Side-chain chemistry of a nanobody against a FimD/PapC domain protein

The target is a FimD/PapC C-terminal domain-containing protein from Gammaproteobacteria.

Target sequence: MKFETDQRRPFQLRAQRADGAPLPFGAEVKDENDRSVGFVGQASVLYLRAEQPPTALTVQLRDGRCHIAKPTLALDASPGVCR

Starting nanobody, numbered sequentially along the chain: QVQLQESGGGLVQAGGSLRLSCAASGSISSFIFMGWYRQAPGKEREFVAGIYFGEIPDYADSVKGRFTISRDNAKNTVYLQMNSLKPEDTAVYYCAVLDGNSFVSLTTLSGPGSYWGQGTQVTVSS

All structures and binding effects here are computed rather than measured, and they may be mistaken.

The first variant is Y52W+F103L. In the starting design, binder Tyr52 in CDR2 rests against target Gly41 and Tyr47, while binder Phe103 in CDR3 lies on target Glu28, Ser36 and Phe39. Predicted engagement of the target wanes sharply, and the starting design remains the running best. The variant cannot be placed reliably on the target. Tryptophan may be too bulky, or leucine may cover too little surface, but the pair does not separate these effects.

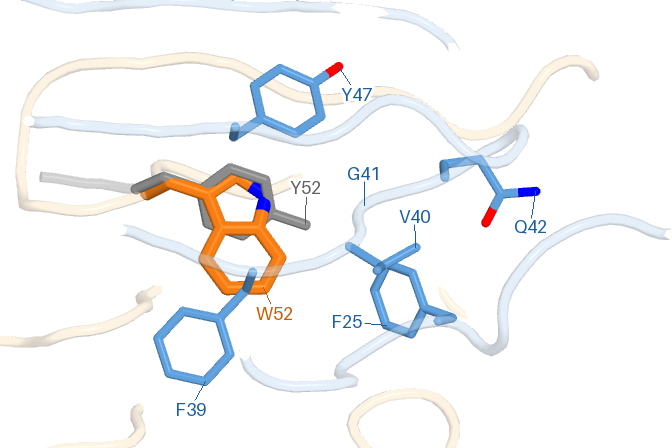
Y52W is shown near target Phe39, Gly41 and Tyr47, with the old side chain gray, the new one orange and target residues blue. Each close-up shows one of several predicted models, with close polar atoms joined by dashes; a bond that most other predictions lack is treated as absent in the text.

L106T changes a CDR3 leucine that nestles against target Phe25, Gly26 and Phe39 and shares a backbone-to-backbone hydrogen bond with Gly26. With L106T in place, predicted binding falls steeply, and no dependable bound arrangement emerges. Threonine could make the same backbone bond, so the likely cause is its short, polar, beta-branched side chain, a poor partner for two phenylalanines.

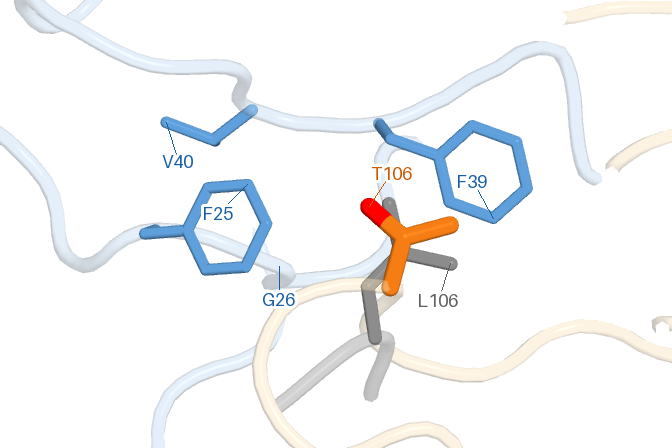
L106T is overlaid on the earlier pose beside target Phe25, Gly26 and Phe39.

E55N+L106R replaces the same leucine together with binder Glu55, which forms a salt bridge with target Arg49. The variant's modelled binding greatly underperforms the running best, and its contacts are unresolved. Asparagine gives up the charge pairing and arginine brings a charge to an aromatic patch, so either could contribute.

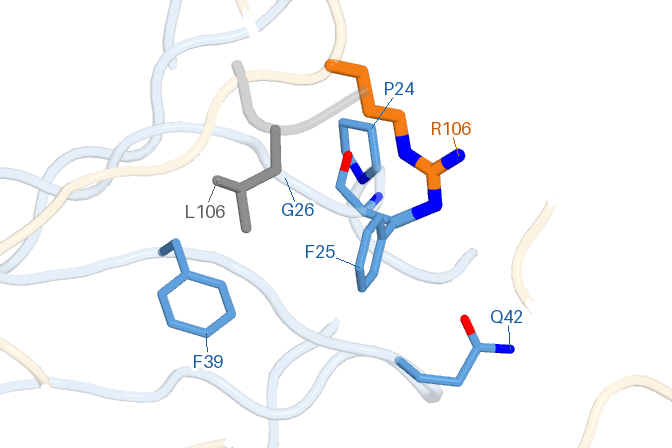
L106R is shown with target Phe25, Gly26 and Phe39.

S30N+Y52K alters binder Ser30, which grazes target Phe3 from CDR1, and the tyrosine on target Gly41 and Tyr47. Computed engagement weakens severely, leaving no clear placement. Losing the ring is the more plausible cause, since a flexible, charged lysine offers no flat packing face, although S30N is not excluded.

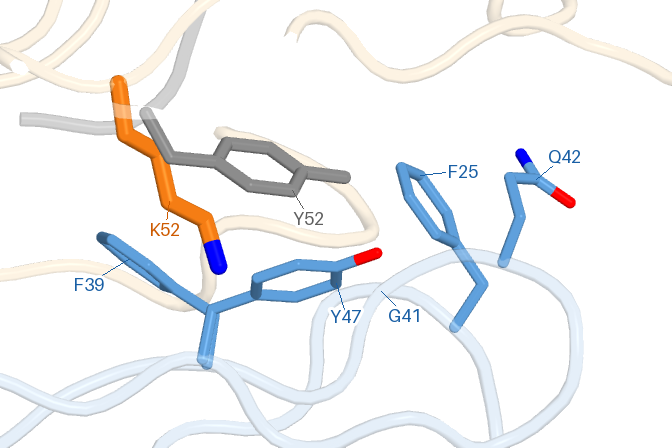
Y52K is superimposed on the earlier pose near target Gly41 and Tyr47.

D58E+Y59S changes two binder neighbours at target Gln42. Asp58 packs against that residue and hydrogen-bonds to its backbone, whereas Tyr59 only brushes it. With both substitutions in place, expected binding falls, and the bound geometry is uncertain. Glutamate keeps the charge, but its extra methylene may push the carboxylate out of hydrogen-bonding position.

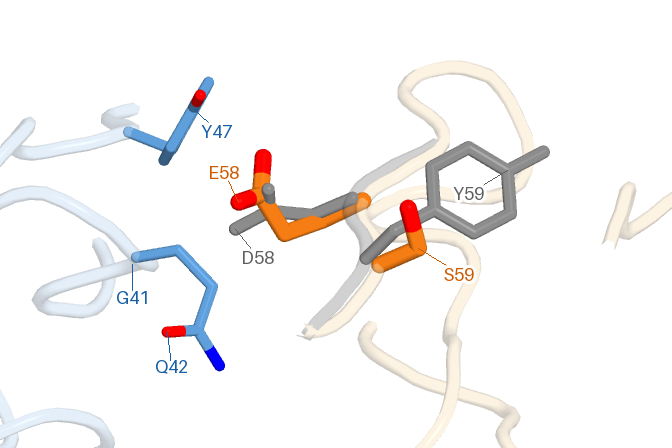
D58E+Y59S is laid onto the earlier pose beside target Gly41, Gln42 and Tyr47.

F53Y+F103Y adds a hydroxyl to two binder rings. Phe53 in CDR2 sits against target Phe39, Tyr47, Leu48 and Arg49, and Phe103 also meets target Phe39. The variant's predicted binding underperforms the running best, with no trustworthy contacts to inspect. A hydroxyl needs room and a hydrogen-bond partner, which one or both sites may lack.

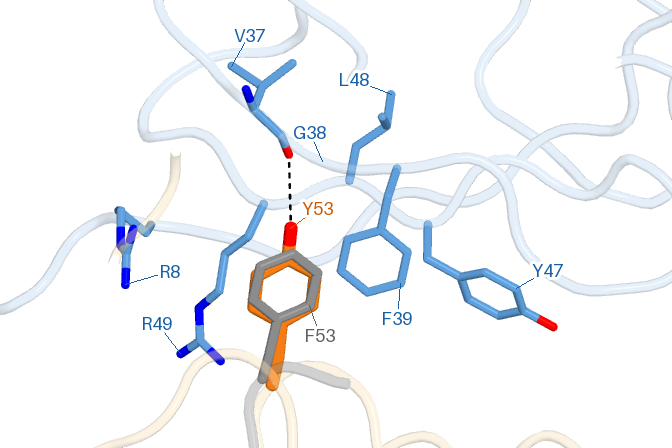
F53Y is shown among target Phe39, Tyr47, Leu48 and Arg49.

I28G+S30Q lies in CDR1, where Ile28 has no consistent target contact and Ser30 skims target Phe3. Modelled engagement wanes, and the variant has no well-defined position. The old contacts do not explain this, though glycine might loosen the loop.

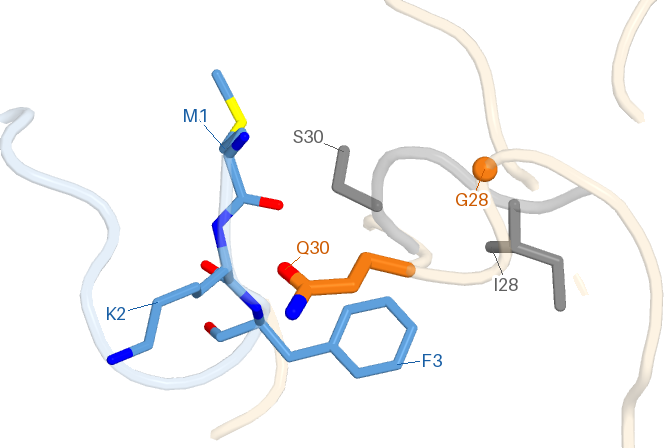
I28G+S30Q is overlaid on the earlier pose near target Met1, Lys2 and Phe3.

N101D+V104T changes two CDR3 residues at the rim. Asn101 lightly touches target Ser36, and Val104 grazes target Gly26 and Glu28. With this pair in place, predicted binding rises, and the variant becomes the running best. Asp101 has no stable partner in this model, and Thr104 brushes target Gly26 and Phe39. Binder Thr107 now packs against target Phe25 but loses its hydrogen bond to that residue's backbone. The loop may settle more favorably, but neither substitution can be credited alone.

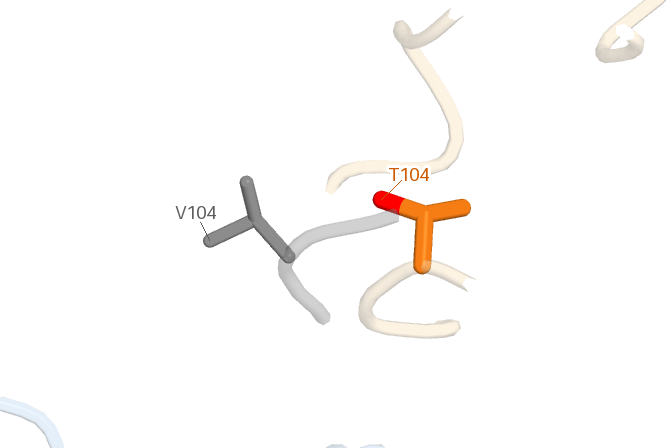
V104T is shown with no target residue close enough to be drawn.

Y52T+F103Q, made on this new background, removes the binder ring at target Gly41 and Tyr47 and the one now lying on target Ser36, Gly38 and Phe39. Its computed binding trails the running best by a wide margin, and no reliable complex results. Smaller polar side chains probably cannot replace the aromatic packing at one or both sites.

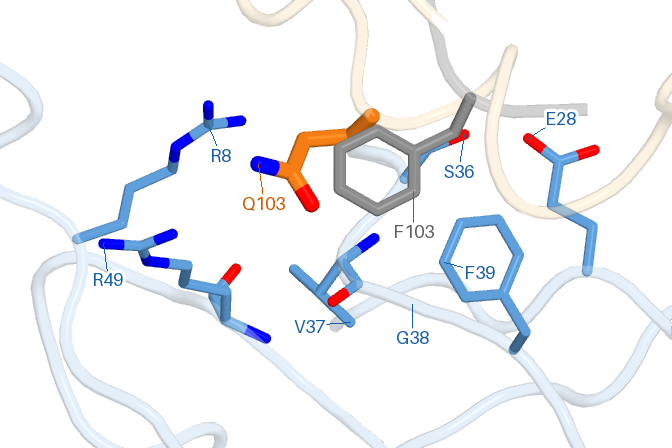
F103Q is superimposed on the earlier pose by target Ser36, Gly38 and Phe39.

L106A trims the binder leucine on target Phe25, Gly26 and Phe39 to a methyl side chain. Predicted engagement drops sharply, and the placement becomes uncertain. Alanine adds neither polarity nor bulk, so this result, together with L106T, suggests that leucine's nonpolar volume is what matters.

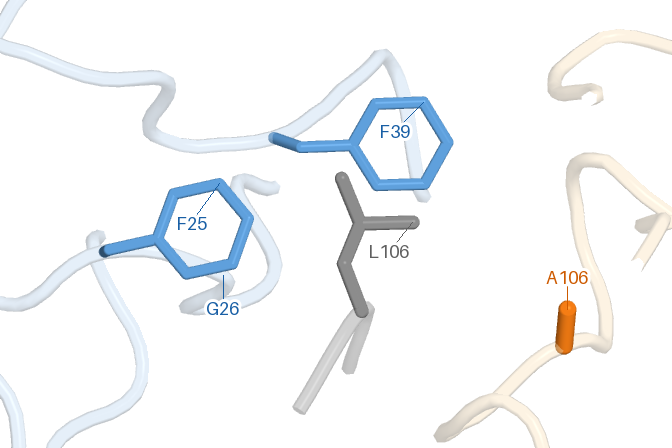
L106A is laid onto the earlier pose with target Phe25, Gly26 and Phe39.

L98I+D99E makes two conservative changes in CDR3. Leu98 leans on target Phe39, while Asp99 has no persistent target contact. With both in place, modelled binding rises, and they join N101D+V104T in the running best. Neither new residue contacts the target consistently here, so the contacts do not account for the gain. An effect on loop shape is possible.

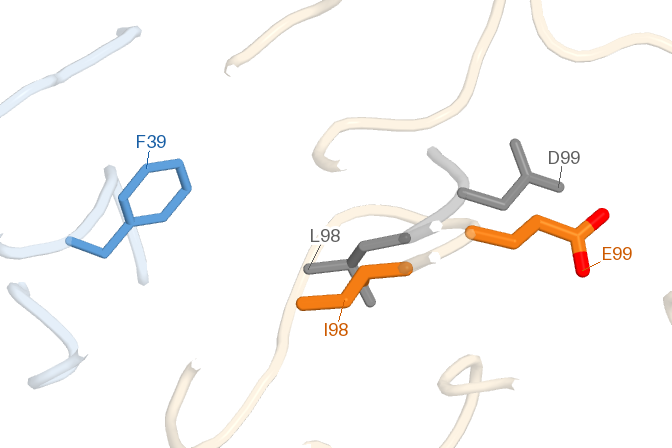
L98I+D99E is shown with target Phe39.

Y52A+D101F replaces binder Tyr52, now against target Phe39, Gly41 and Tyr47, and binder Asp101, which in the running best forms a salt bridge with target Arg8. The variant's expected binding falls far short of the running best, and its interface cannot be assigned. It gives up both a packing ring and a charge pair, and either loss could be costly.

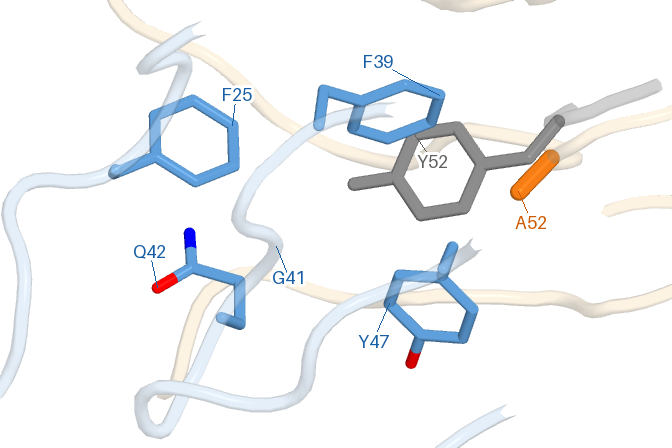
Y52A is shown near target Phe39, Gly41 and Tyr47.

D58S+T104I changes the binder aspartate bonded to the backbone of target Gln42, along with binder Thr104, which just reaches target Glu28. Computed engagement wanes greatly, with no settled orientation. Serine may be too short to keep the hydrogen bond, though the isoleucine could also play a part.

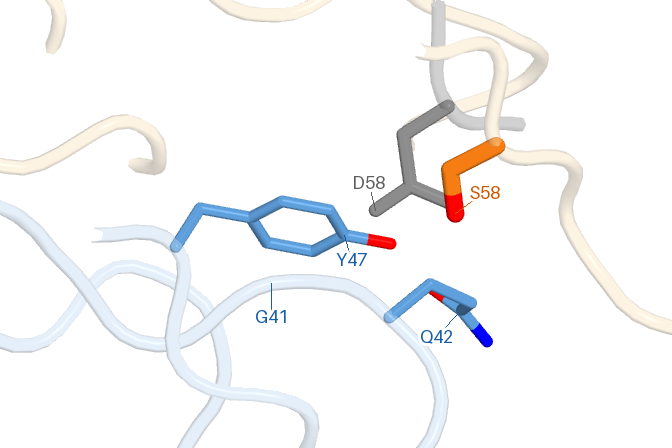
D58S is shown beside target Gly41, Gln42 and Tyr47.

D58M changes that partner of target Gln42 by itself. With D58M in place, predicted binding falls steeply, and no credible arrangement is found. Methionine can pack but accepts hydrogen bonds poorly. The glutamate and serine variants fit the same inference, that this site favors a carboxylate at aspartate's reach.

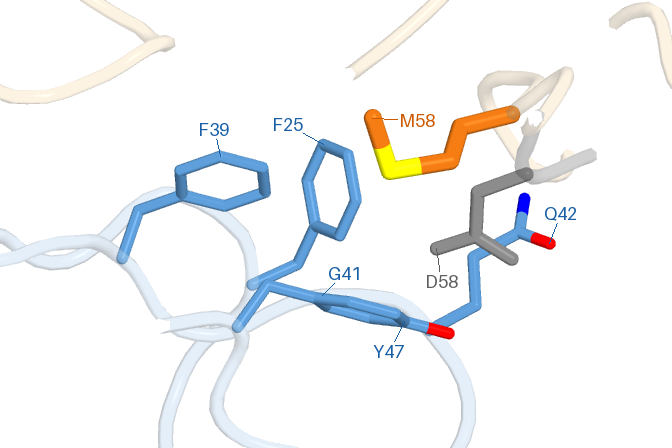
D58M is shown with target Phe25, Gly41, Gln42 and Tyr47.

F53N+Y59W replaces the binder ring on target Phe39, Tyr47, Leu48 and Arg49, and enlarges the tyrosine that skims target Gln42. The variant's modelled binding badly underperforms the running best, and its contacts are undetermined. A small amide probably leaves the broad patch under Phe53 uncovered, although the tryptophan may add to the loss.

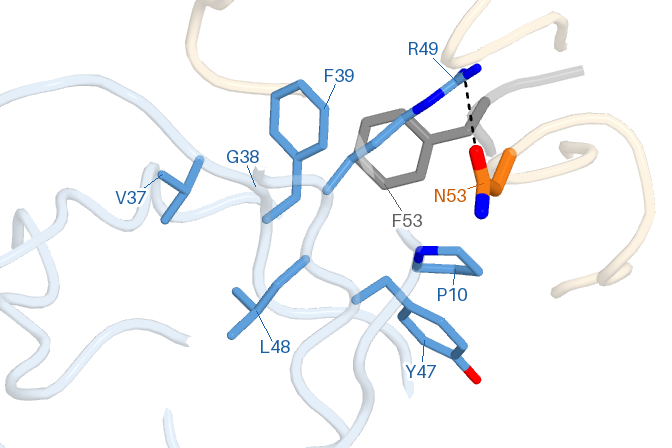
F53N is shown among target Phe39, Tyr47, Leu48 and Arg49.

F53L+F103Q changes that same ring and binder Phe103, currently on target Glu28, Gly38 and Phe39. Predicted engagement diminishes sharply, without a dependable bound structure. Hydrophobicity alone may not suffice at position 53, but F103Q also appeared in an earlier large loss and could explain this one.

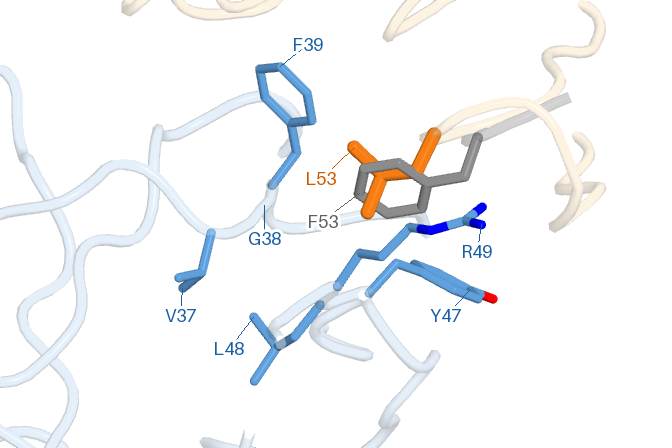
F53L is shown near target Phe39, Tyr47 and Arg49.

S105D alters a CDR3 serine in glancing contact with target Gly26. With S105D in place, computed binding rises, and the substitution is carried into the running best. Asp105 lightly touches target Phe25, Gly26 and Ala27, and binder Phe103 gains packing against target Val37. Asp105 forms no salt bridge with the target, so the benefit may come from how the loop is seated.

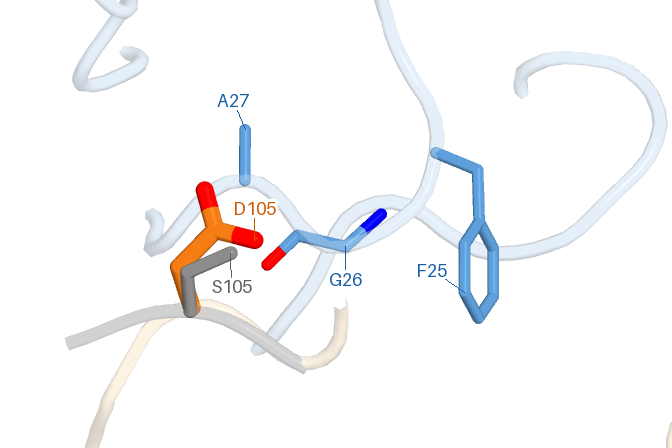
S105D is shown beside target Phe25, Gly26 and Ala27.

F31L+T107V changes binder Phe31, which by now has no regular target contact, and binder Thr107, which rests on target Phe25. The variant's predicted binding underperforms the running best, so neither substitution is kept. Leu31 likewise lacks a steady partner and Val107 still meets Phe25, leaving the loss unexplained by contacts. The threonine hydroxyl or the Phe31 ring may help support its own loop.

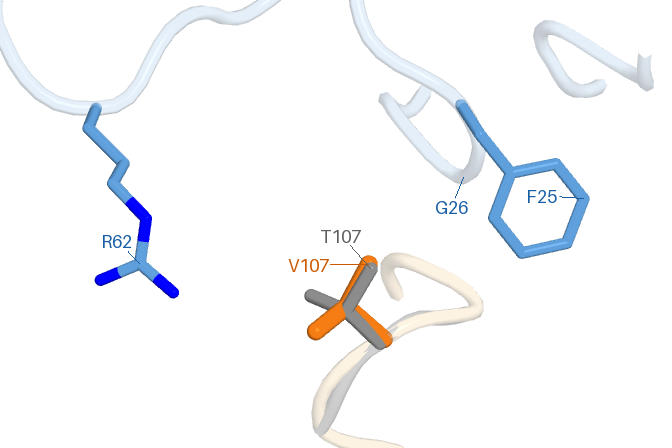
T107V is shown with target Phe25, Gly26 and Arg62.

The best design overall carries L98I+D99E+N101D+V104T+S105D, all in CDR3. It is predicted to bind far better than the starting design, and its interface is modelled with confidence.

Final sequence: QVQLQESGGGLVQAGGSLRLSCAASGSISSFIFMGWYRQAPGKEREFVAGIYFGEIPDYADSVKGRFTISRDNAKNTVYLQMNSLKPEDTAVYYCAVIEGDSFTDLTTLSGPGSYWGQGTQVTVSS

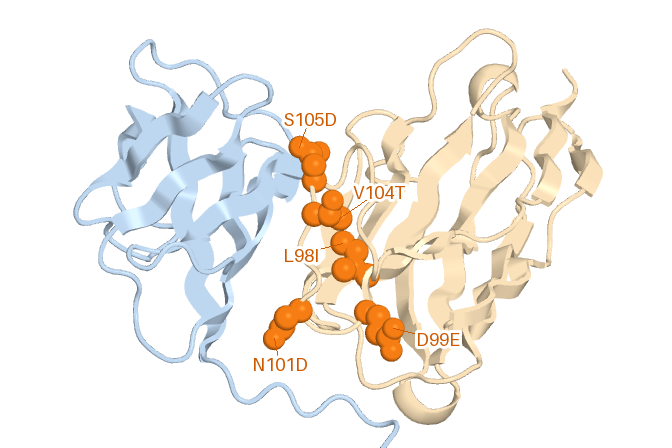
The whole final complex is shown with the target pale blue, the binder pale orange and the side chains that differ from the start as orange spheres.

The predictions favor a binder that covers target Phe25, Phe39 and Tyr47 with closely fitting hydrophobic and aromatic side chains and anchors itself to exposed backbone. The clearest evidence comes from single substitutions at two binder positions. Position 106 favors leucine against target Phe25 and Phe39, with its backbone bonded to Gly26, and position 58 favors aspartate at the backbone of target Gln42. Binder Tyr52 on target Tyr47, Phe53 across target Phe39 and Tyr47 to Arg49, and Phe103 along target Ser36 to Phe39 also appear important, although each was changed only in pairs.

Around this core, the favored model pairs binder Glu55 with target Arg49 and binder Asp101 with target Arg8. Binder Ile32 and Ile98 pack against target Phe39, binder Phe47 and Thr107 against target Phe25, and binder Ile56 against target Tyr47, though none of these contributions was isolated. The predictions disfavor shrinking or charging Leu106, replacing Asp58, and exchanging the central rings, even for similar ones. They favor keeping that core intact, with conservative or small polar and acidic substitutions at the neighbouring CDR3 positions.